# A nanobody against a Bacteroidales winged helix-turn-helix protein

The starting design is a nanobody (VHH) that sits across two neighbouring patches of its target, a winged helix-turn-helix domain-containing protein from a Bacteroidales bacterium. Nothing here was tested in the lab: all structures and all effects on binding are computed.

Target sequence: MEINNIGNNAGVVWNVLNANGKMTETKLKKETGLGSAEFYTALGWLAREGKLNVVVETRCGKDCEYYTLNA

Starting nanobody: QVQLVESGGGLVQAGGSLRLSCAASRSLADVEFMGWYRQAPGKQRELVADISSDGRTYYADSVKGRFTIARDNAKNTAYLQMNSLKPEDTAVYYCNALENGPAVQELWGQGTQVTVSS

This is the structural model for those sequences.
Amino acid sequence: MEINNIGNNAGVVWNVLNANGKMTETKLKKETGLGSAEFYTALGWLAREGKLNVVVETRCGKDCEYYTLNA
Amino acid sequence: QVQLVESGGGLVQAGGSLRLSCAASRSLADVEFMGWYRQAPGKQRELVADISSDGRTYYADSVKGRFTIARDNAKNTAYLQMNSLKPEDTAVYYCNALENGPAVQELWGQGTQVTVSS
């Protein structure tokens, strides 16, 4: 993983969420095409910037988590 | 634009039964959850029952033992069998589905009226 790319990888994740809206972690990671280290460090970058939100919804008695962008 | 269509609502006497159906107006891909909500006048919409694609179900306490949810995954269709109906069950019933393509998209129907007379 290239540390200098974390900001660029955060941009990739941001763009996928902006284009699609609410996504599961699995679909988001797949759609970005990033490896695990790249993906989770990018999520951390977006979270640190206050741009990432987690929505919790209960379905069939279980909590489900989804990622969205903050307004 | 409506993507789910409910049917089977109507007027029924207390103690009676109704079967609601919900079908998509277009082909849907990965439907993880389908469910039924209801809203009586002046009240908040509440979950009645939902069902996952692998058959796991949940029922609100107020309908448990009286209502049964089922789904046909091949047709992306959900059913709500409502037995032993009470006047308190009077509401507009809405079908809900959670389509998970790359994005999670929540779909709603326009609603069907269920009226239970005493």
């Amino acid at each position: 993983m290239e540390i200098n790319n974390i900001g660029n990888n955060a941009g990739v994740v941001w763009n996928v969420l902006n284009a699609n809206g609410k996504m599961t972690e699995t679909k988001l990671k797949k759609e970005t095409g990033l490896g695990s280290a790249e993906f989770y460090t990018a999520l951390g970058w977006l979270a640190r910037e206050g741009k990432l939100n987690v929505v919790v919804e209960t379905r069939c008695g279980k909590d489900c988590e989804y990622y969205t962008l903050n307004a | 634009q409506v993507q789910l269509v409910e049917s089977g609502g109507g007027l029924v006497q207390a103690g009676g039964s109704l079967r609601l159906s919900c079908a998509a107006s277009r082909s849907l891909a990965d439907v993880e959850f389908m469910g039924w909500y209801r809203q009586a006048p002046g009240k908040q919409r509440e979950l009645v029952a939902d069902i996952s694609s692998d058959g796991r179900t949940y029922y609100a306490d107020s309908v448990k033992g009286r209502f049964t949810i089922a789904r046909d995954n091949a047709k992306n269709t959900a059913y709500l069998q409502m037995n032993s109906l009470k006047p308190e069950d009077t509401a507009v019933y809405y079908c809900n589905a959670l389509e998970n393509g790359p994005a999670v998209q929540e779909l709603w129907g326009q609603g069907t009226q269920v009226t239970v007379s005493s």

Residues are numbered sequentially along each chain, with no antibody numbering scheme.

One target patch is a pair of strands and their connecting loop, running from E57 to Y66. The binder's F33, D50, R56 and Y58 gather around the target's C60, while its N96, L98 and E106 meet the target's R59.

The other patch spans target residues N20 to E31, in two helices and the loop between them. The binder's D30 forms a salt bridge with K27, and its CDR3 runs across the patch from N100 to V104.

Every edit is to the binder. Each variant is built on and compared with the template, meaning the best design so far.

## The face over R59 and C60

Does F33Y tend to improve or spoil binding? It is predicted to do neither. In CDR1, the binder's F33 rests against the target's R59, C60 and C64, and tyrosine does the same, while the binder's L98 picks up a contact with the target's Y66. The added hydroxyl seems tolerated but finds no hydrogen-bond partner on the target. The starting design remains the template.

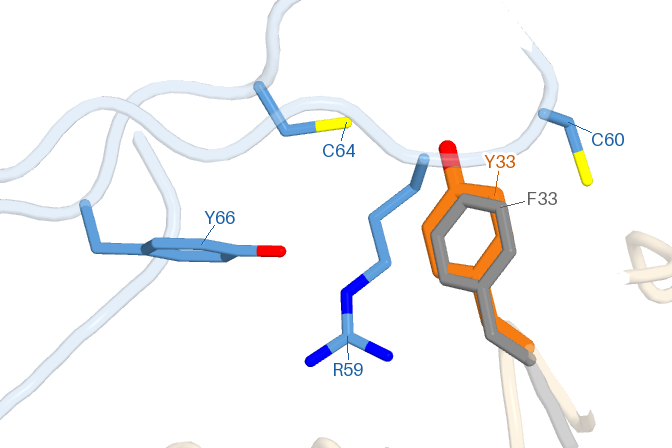
F33Y beside the target's R59, C60, C64 and Y66, with the old side chain gray, the new one orange and target residues blue. Only one of the repeated predictions is pictured each time, with dashes for its possible hydrogen bonds; some don't hold up in repeat predictions, and the text doesn't count them.

Should F33Y/A103G be a priority when choosing binders to make? No, predicted binding falls. The binder's A103 in CDR3 leans on the target's N20, whereas glycine only grazes N20, K22 and M23. The binder also loses contacts from N100 to K27, V104 to M23 and residue 33 to C64. Its R56 gains a hydrogen bond to the C60 backbone, but its E106 nears the like-charged E57.

Since F33Y alone is neutral, A103G is the likely cause, perhaps because glycine removes a methyl group and loosens the loop.

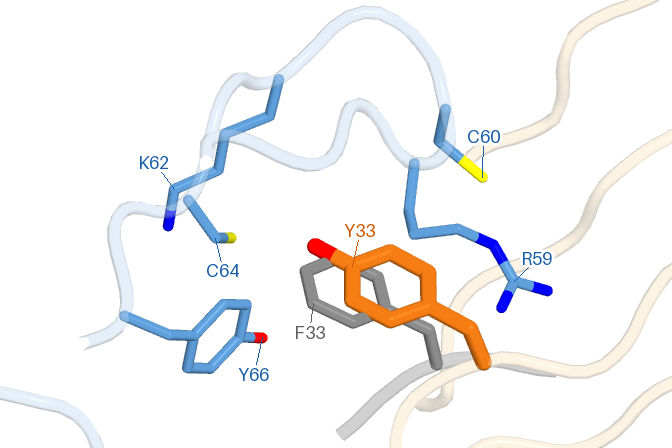
F33Y with the target's R59, C60, K62, C64 and Y66.

Does S52N/R56G make this a weaker binder? Yes, much weaker by prediction, with no reliable bound arrangement. In the template's CDR2, S52 just brushes the target's C60, and R56 lies along C60 and K62 despite sharing the lysine's charge. Glycine removes that whole side chain, and asparagine adds bulk at 52. Either could be responsible.

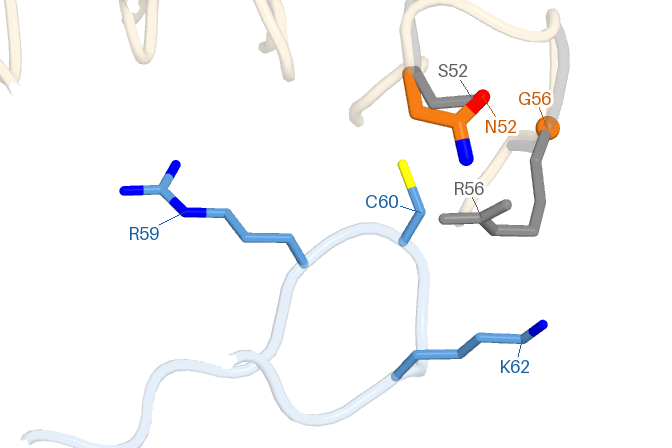
S52N/R56G laid onto the template's pose, near the target's R59, C60 and K62.

Is the F33Y/R56Y variant going to bind worse? Yes, it is expected to bind far worse, and its placement is uncertain. F33Y is tolerated alone, which points to R56Y. A rigid ring may be unable to follow the target's C60 and K62 as the flexible arginine does, even though it removes a like-charge pairing.

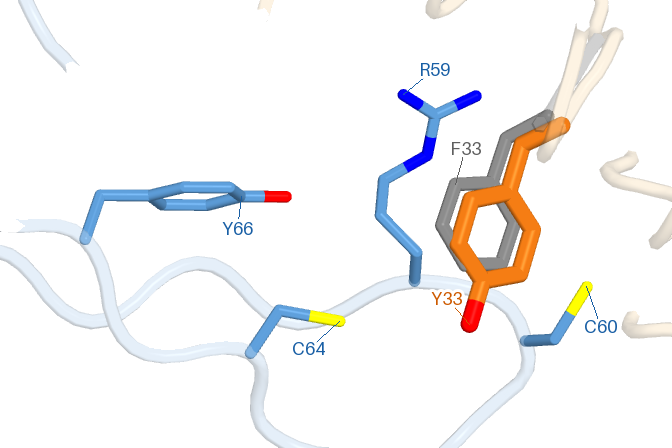
F33Y among the target's R59, C60, C64 and Y66.

What's the likely effect of F33V/N100Q? A large loss in predicted binding, with no settled position on the target. Valine probably cannot span the target's R59, C60 and C64 as the ring does. Glutamine lengthens the binder's residue 100, whose backbone hydrogen-bonds to K27 in the template. The two effects cannot be separated.

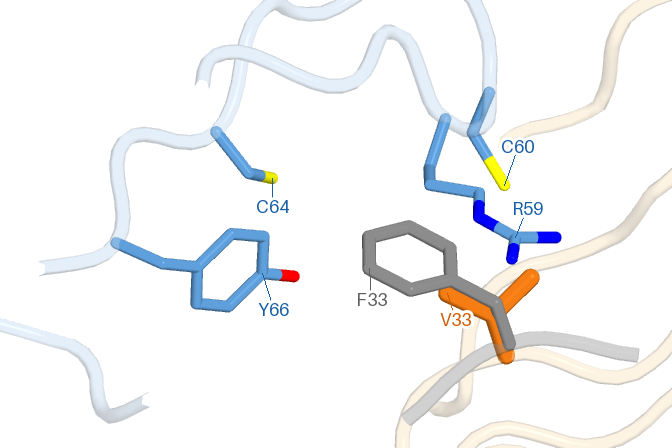
F33V facing the target's R59, C60, C64 and Y66.

Say we engineer D50L into the binder: gain, loss or no real change? A large computed loss, leaving no trustworthy complex. The binder's D50, in CDR2, sits against the target's C60 and hydrogen-bonds to its backbone. Leucine is similar in shape but cannot make that bond, so this spot appears to need a polar group.

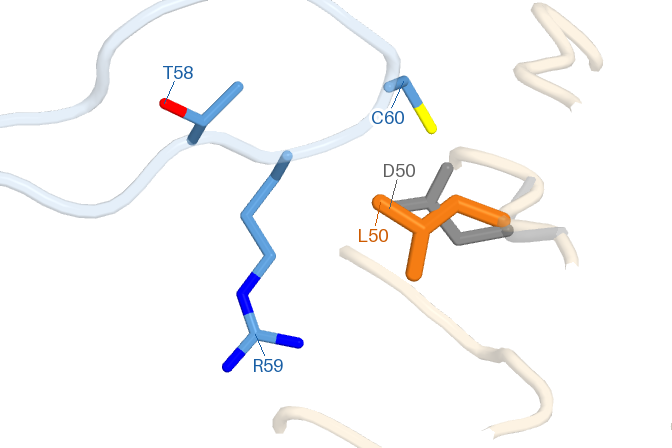
D50L laid onto the template's pose, by the target's T58, R59 and C60.

## The loops around both patches

Does N100D/A103E tend to help or harm binding? It is predicted to harm it badly, and the binder cannot be placed reliably. In the template, N100 reaches the target's K27 through its backbone and A103 nestles against N20. Both edits add negative charge to CDR3. Glutamate may also be too large for the alanine's spot, but this pair alone cannot assign blame.

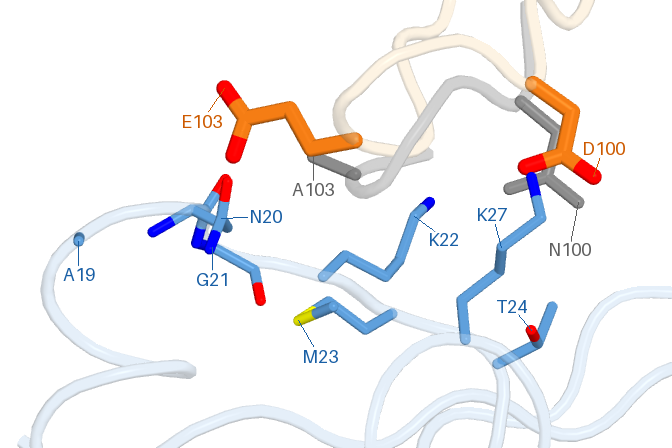
N100D/A103E laid onto the template's pose, along the target's N20, K22, M23, T24 and K27.

Should we prioritize D30L/Y58F? No, modelled binding drops. The binder's D30, in CDR1, gives up its salt bridge with the target's K27, and leucine finds no lasting contact in its place. In CDR2, F58 keeps the tyrosine's contact with C60 and also reaches G61. The lost charge pair is the more obvious explanation, though neither edit is tested alone.

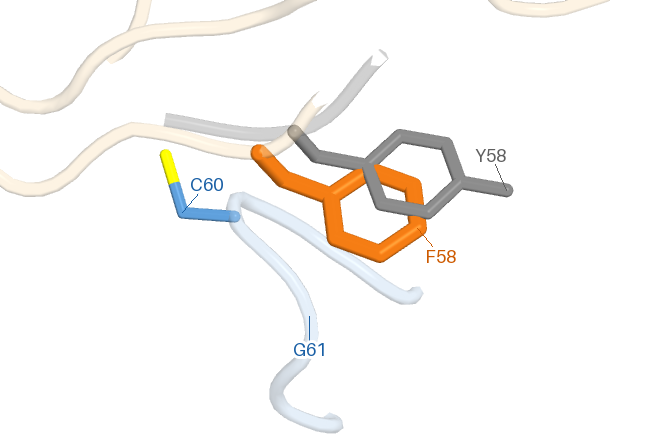
Y58F next to the target's C60 and G61.

Does I51F/S52N weaken the binder? Yes, the prediction is far weaker binding with no dependable docking. Both CDR2 residues only skim the target's C60 in the template, so their contacts do not explain a loss this large. Bigger side chains might distort the loop that carries the binder's D50, R56 and Y58.

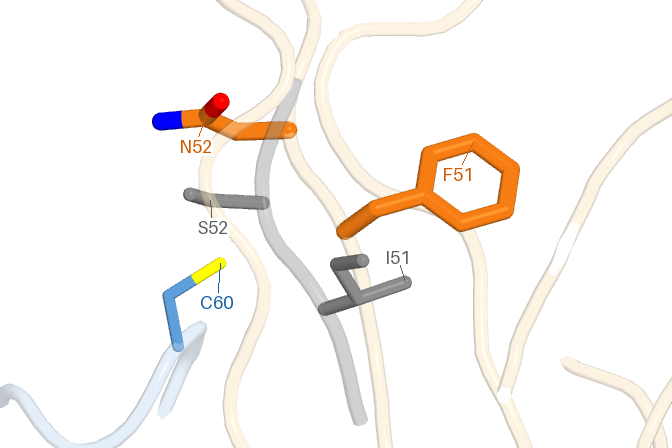
I51F/S52N near the target's C60.

Will the Y58I variant bind worse? Yes, far worse in the model, which finds no convincing complex. The binder's Y58 lies against the target's C60, a contact that phenylalanine also makes. Isoleucine is hydrophobic but shorter and branched near the backbone, so the site seems to want a flat ring.

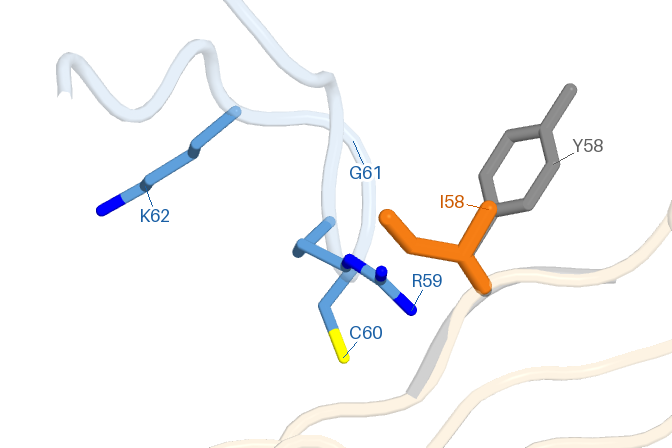
Y58I laid onto the template's pose, beside the target's R59, C60, G61 and K62.

What is F33D/P102Y likely to do? Predicted binding falls steeply, and the bound position becomes unclear. Aspartate might seem a match for the target's R59, but it gives up the ring that also covers C60 and C64. In CDR3, a bulky tyrosine replaces P102, which lightly touches the target's N20, M23, K27 and E31. Either edit could account for the loss.

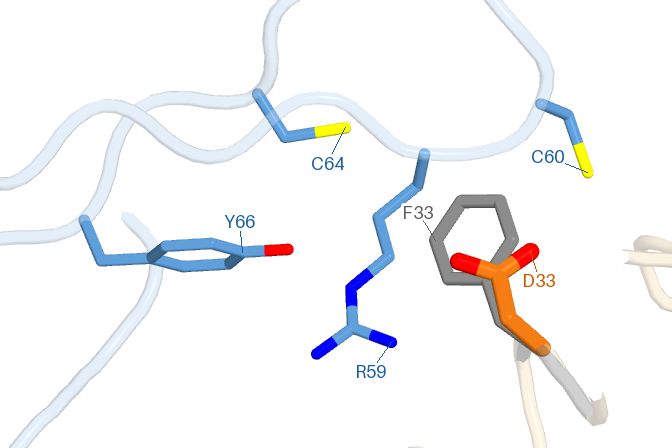
F33D laid onto the template's pose, facing the target's R59, C60, C64 and Y66.

Suppose we make S52G/E106Y: gain, loss or no change? A large predicted loss, without a reliable pose. Tyrosine cannot keep the salt bridge between the binder's E106, in CDR3, and the target's R59. Glycine at 52 removes only a faint contact with C60, though it may loosen CDR2. The salt bridge is the likelier cost, but is not isolated here.

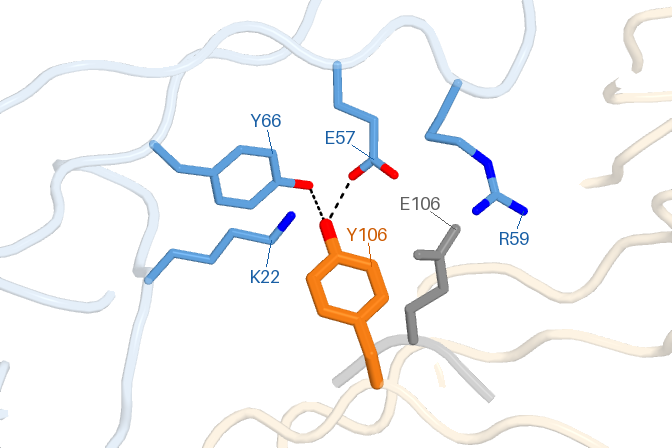
E106Y with the target's K22, E57, R59 and Y66.

## CDR3 and the contacts beside it

Does N100D/P102I tend to improve or spoil binding? It is predicted to improve it. The binder's D100 keeps the backbone hydrogen bond to the target's K27 and adds a salt bridge with it. I102 settles against N20 and E31, which proline only brushed. Both edits add plausible contacts, so neither gets sole credit. The result also suggests that A103E was the trouble in N100D/A103E. This variant becomes the template.

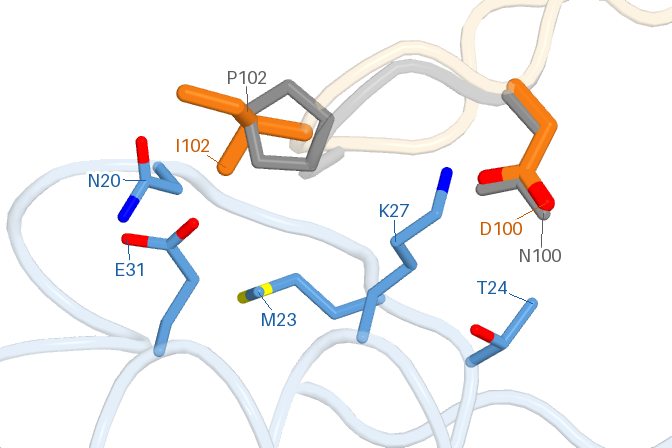
N100D/P102I against the target's N20, M23, T24, K27 and E31.

Does F33E/R56M deserve priority? No, computed binding falls sharply and no dependable complex emerges. Glutamate takes away the binder's ring over the target's R59, C60 and C64. Methionine keeps a long chain for C60 and K62 but lacks arginine's polar tip. Every variant without an aromatic residue at 33, or without arginine at 56, has fared badly, though always with a second edit present.

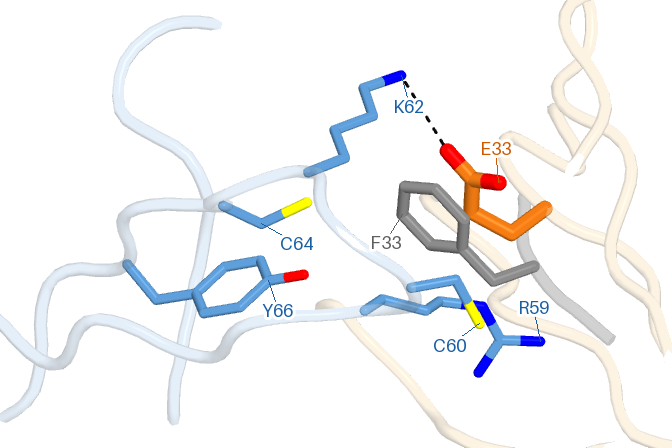
F33E with the target's R59, C60, K62, C64 and Y66.

Does D100E make the binder weaker? No, it is predicted to make it stronger. The backbone hydrogen bond to the target's K27 stays, while the salt bridge goes. With one more methylene, the binder's E100 lies against the target's T24 and hydrogen-bonds to Y66, touching both patches. That reach appears to be worth more than the charge pair. D100E is carried forward, so the template now has E100 and I102.

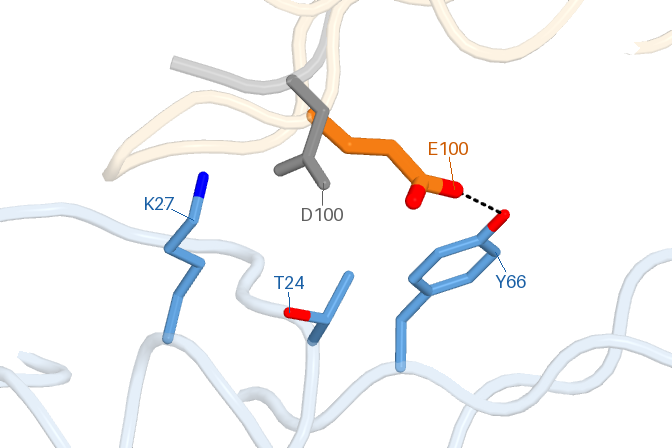
D100E among the target's T24, K27 and Y66.

Is the E106D variant going to bind worse? Yes, worse by prediction. The binder's D106 still forms a salt bridge with the target's R59, but its carboxylate now lies close to the target's E57. Repulsion between the two acids may explain the loss, with the longer glutamate able to reach R59 while staying clear.

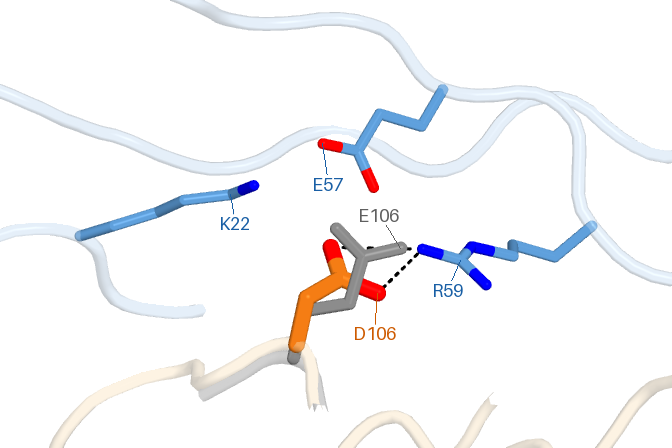
E106D near the target's K22, E57 and R59.

What's the likely effect of I102L? A loss in modelled binding. Leucine keeps the isoleucine's contacts with the target's N20 and E31 and adds M23, so the contacts do not explain the result. Isoleucine's branching near the backbone may hold CDR3 in a better shape.

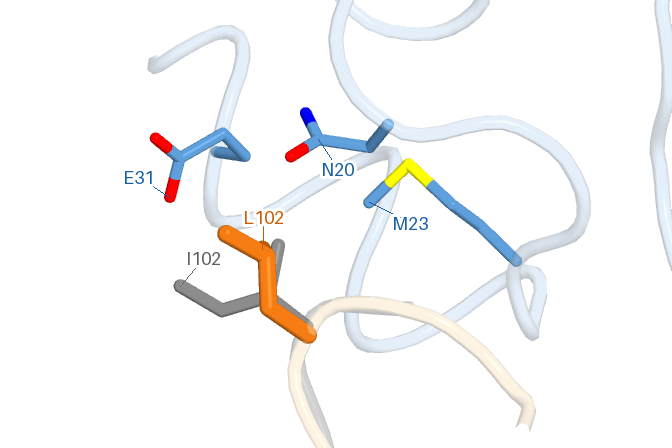
I102L beside the target's N20, M23 and E31.

Say we introduce D50Q: gain, loss or no real change? A predicted loss. Glutamine keeps the hydrogen bond to the target's C60 backbone but no longer sits snugly against that residue. Elsewhere, the binder's N96 loses its bond to R59, and its E100 loses both T24 and Y66. The longer, neutral side chain seems to shift the binder. Taken with D50L, this suggests that polarity helps, but that aspartate's length or charge matters too.

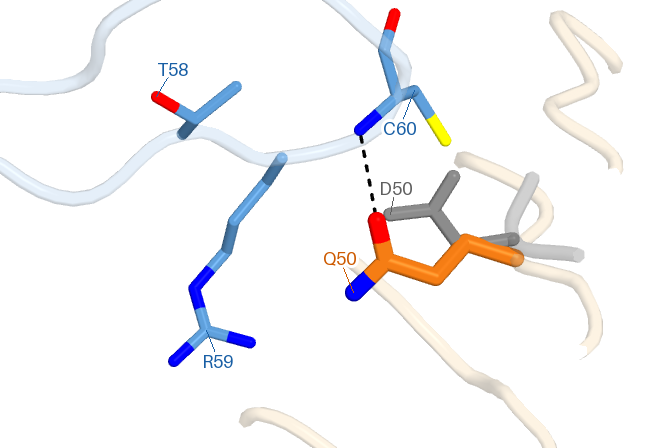
D50Q by the target's T58, R59 and C60.

Does G101D tend to improve or spoil binding? It is predicted to spoil it severely. The binder's residue 101 keeps its backbone hydrogen bond to the target's K27, but the new acid forms no salt bridge there. The binder's E100 loses its hydrogen bonds to K27 and Y66, and L98 leaves R59. New contacts from D50 to R59, a salt bridge, and from I102 to M23 do not compensate. Glycine probably allows a loop shape that aspartate disturbs.

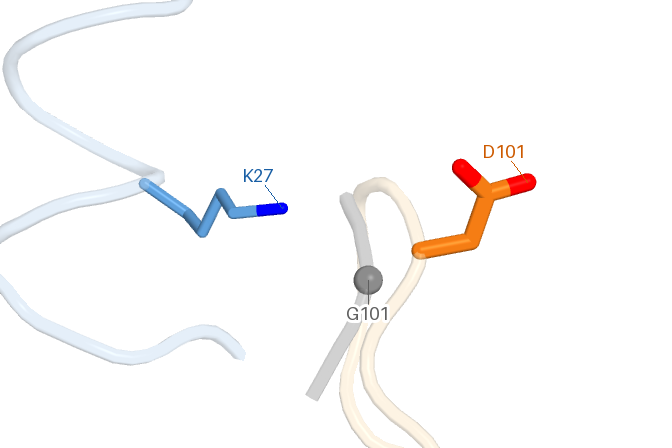
G101D next to the target's K27.

## The whole interface

The best design is the starting nanobody with N100E/P102I, reached through N100D/P102I and then D100E. It is predicted to bind far better than the start, with moderate confidence in the modelled interface.

Final nanobody: QVQLVESGGGLVQAGGSLRLSCAASRSLADVEFMGWYRQAPGKQRELVADISSDGRTYYADSVKGRFTIARDNAKNTAYLQMNSLKPEDTAVYYCNALEEGIAVQELWGQGTQVTVSS

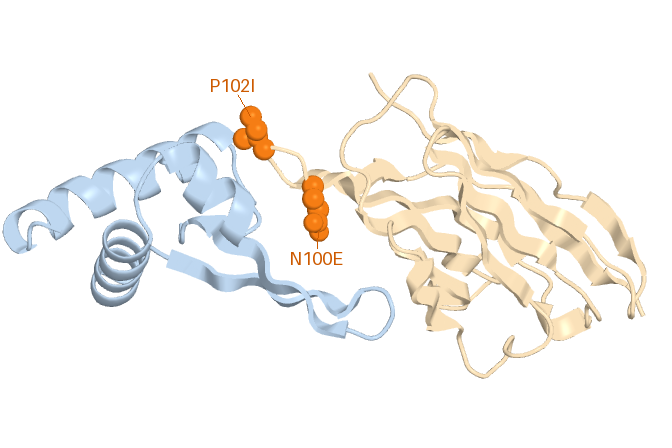
The final complex, with the target pale blue, the binder pale orange and the side chains that differ from the start as orange spheres.

Around the target's R59 and C60, the predictions favor keeping the binder's original residues: an aromatic ring at 33, a ring at 58, and aspartate at 50 to bond with the C60 backbone. Arginine at 56, which also bonds to that backbone in the final design, looks worth keeping despite the nearby K62. Glutamate at 106 pairs with R59 while avoiding E57, and N96 and L98 complete the hold on R59.

On the helical patch, they favor glutamate at 100 to reach the target's T24 and Y66, glycine at 101, isoleucine at 102 against N20 and E31, and a small alanine at 103. The binder's D30 supplies the salt bridge to K27, and its V104 makes a backbone hydrogen bond with K22, though V104 is never varied.

The predictions argue against trading away the rings, making position 50 hydrophobic or longer, and shortening the acid at 106. Evidence from paired edits also cautions against changing 51 and 52. Adding an acid simply because a target lysine or arginine is near is not favored either: the side chain needs the right reach, and it has to leave the loop's shape intact.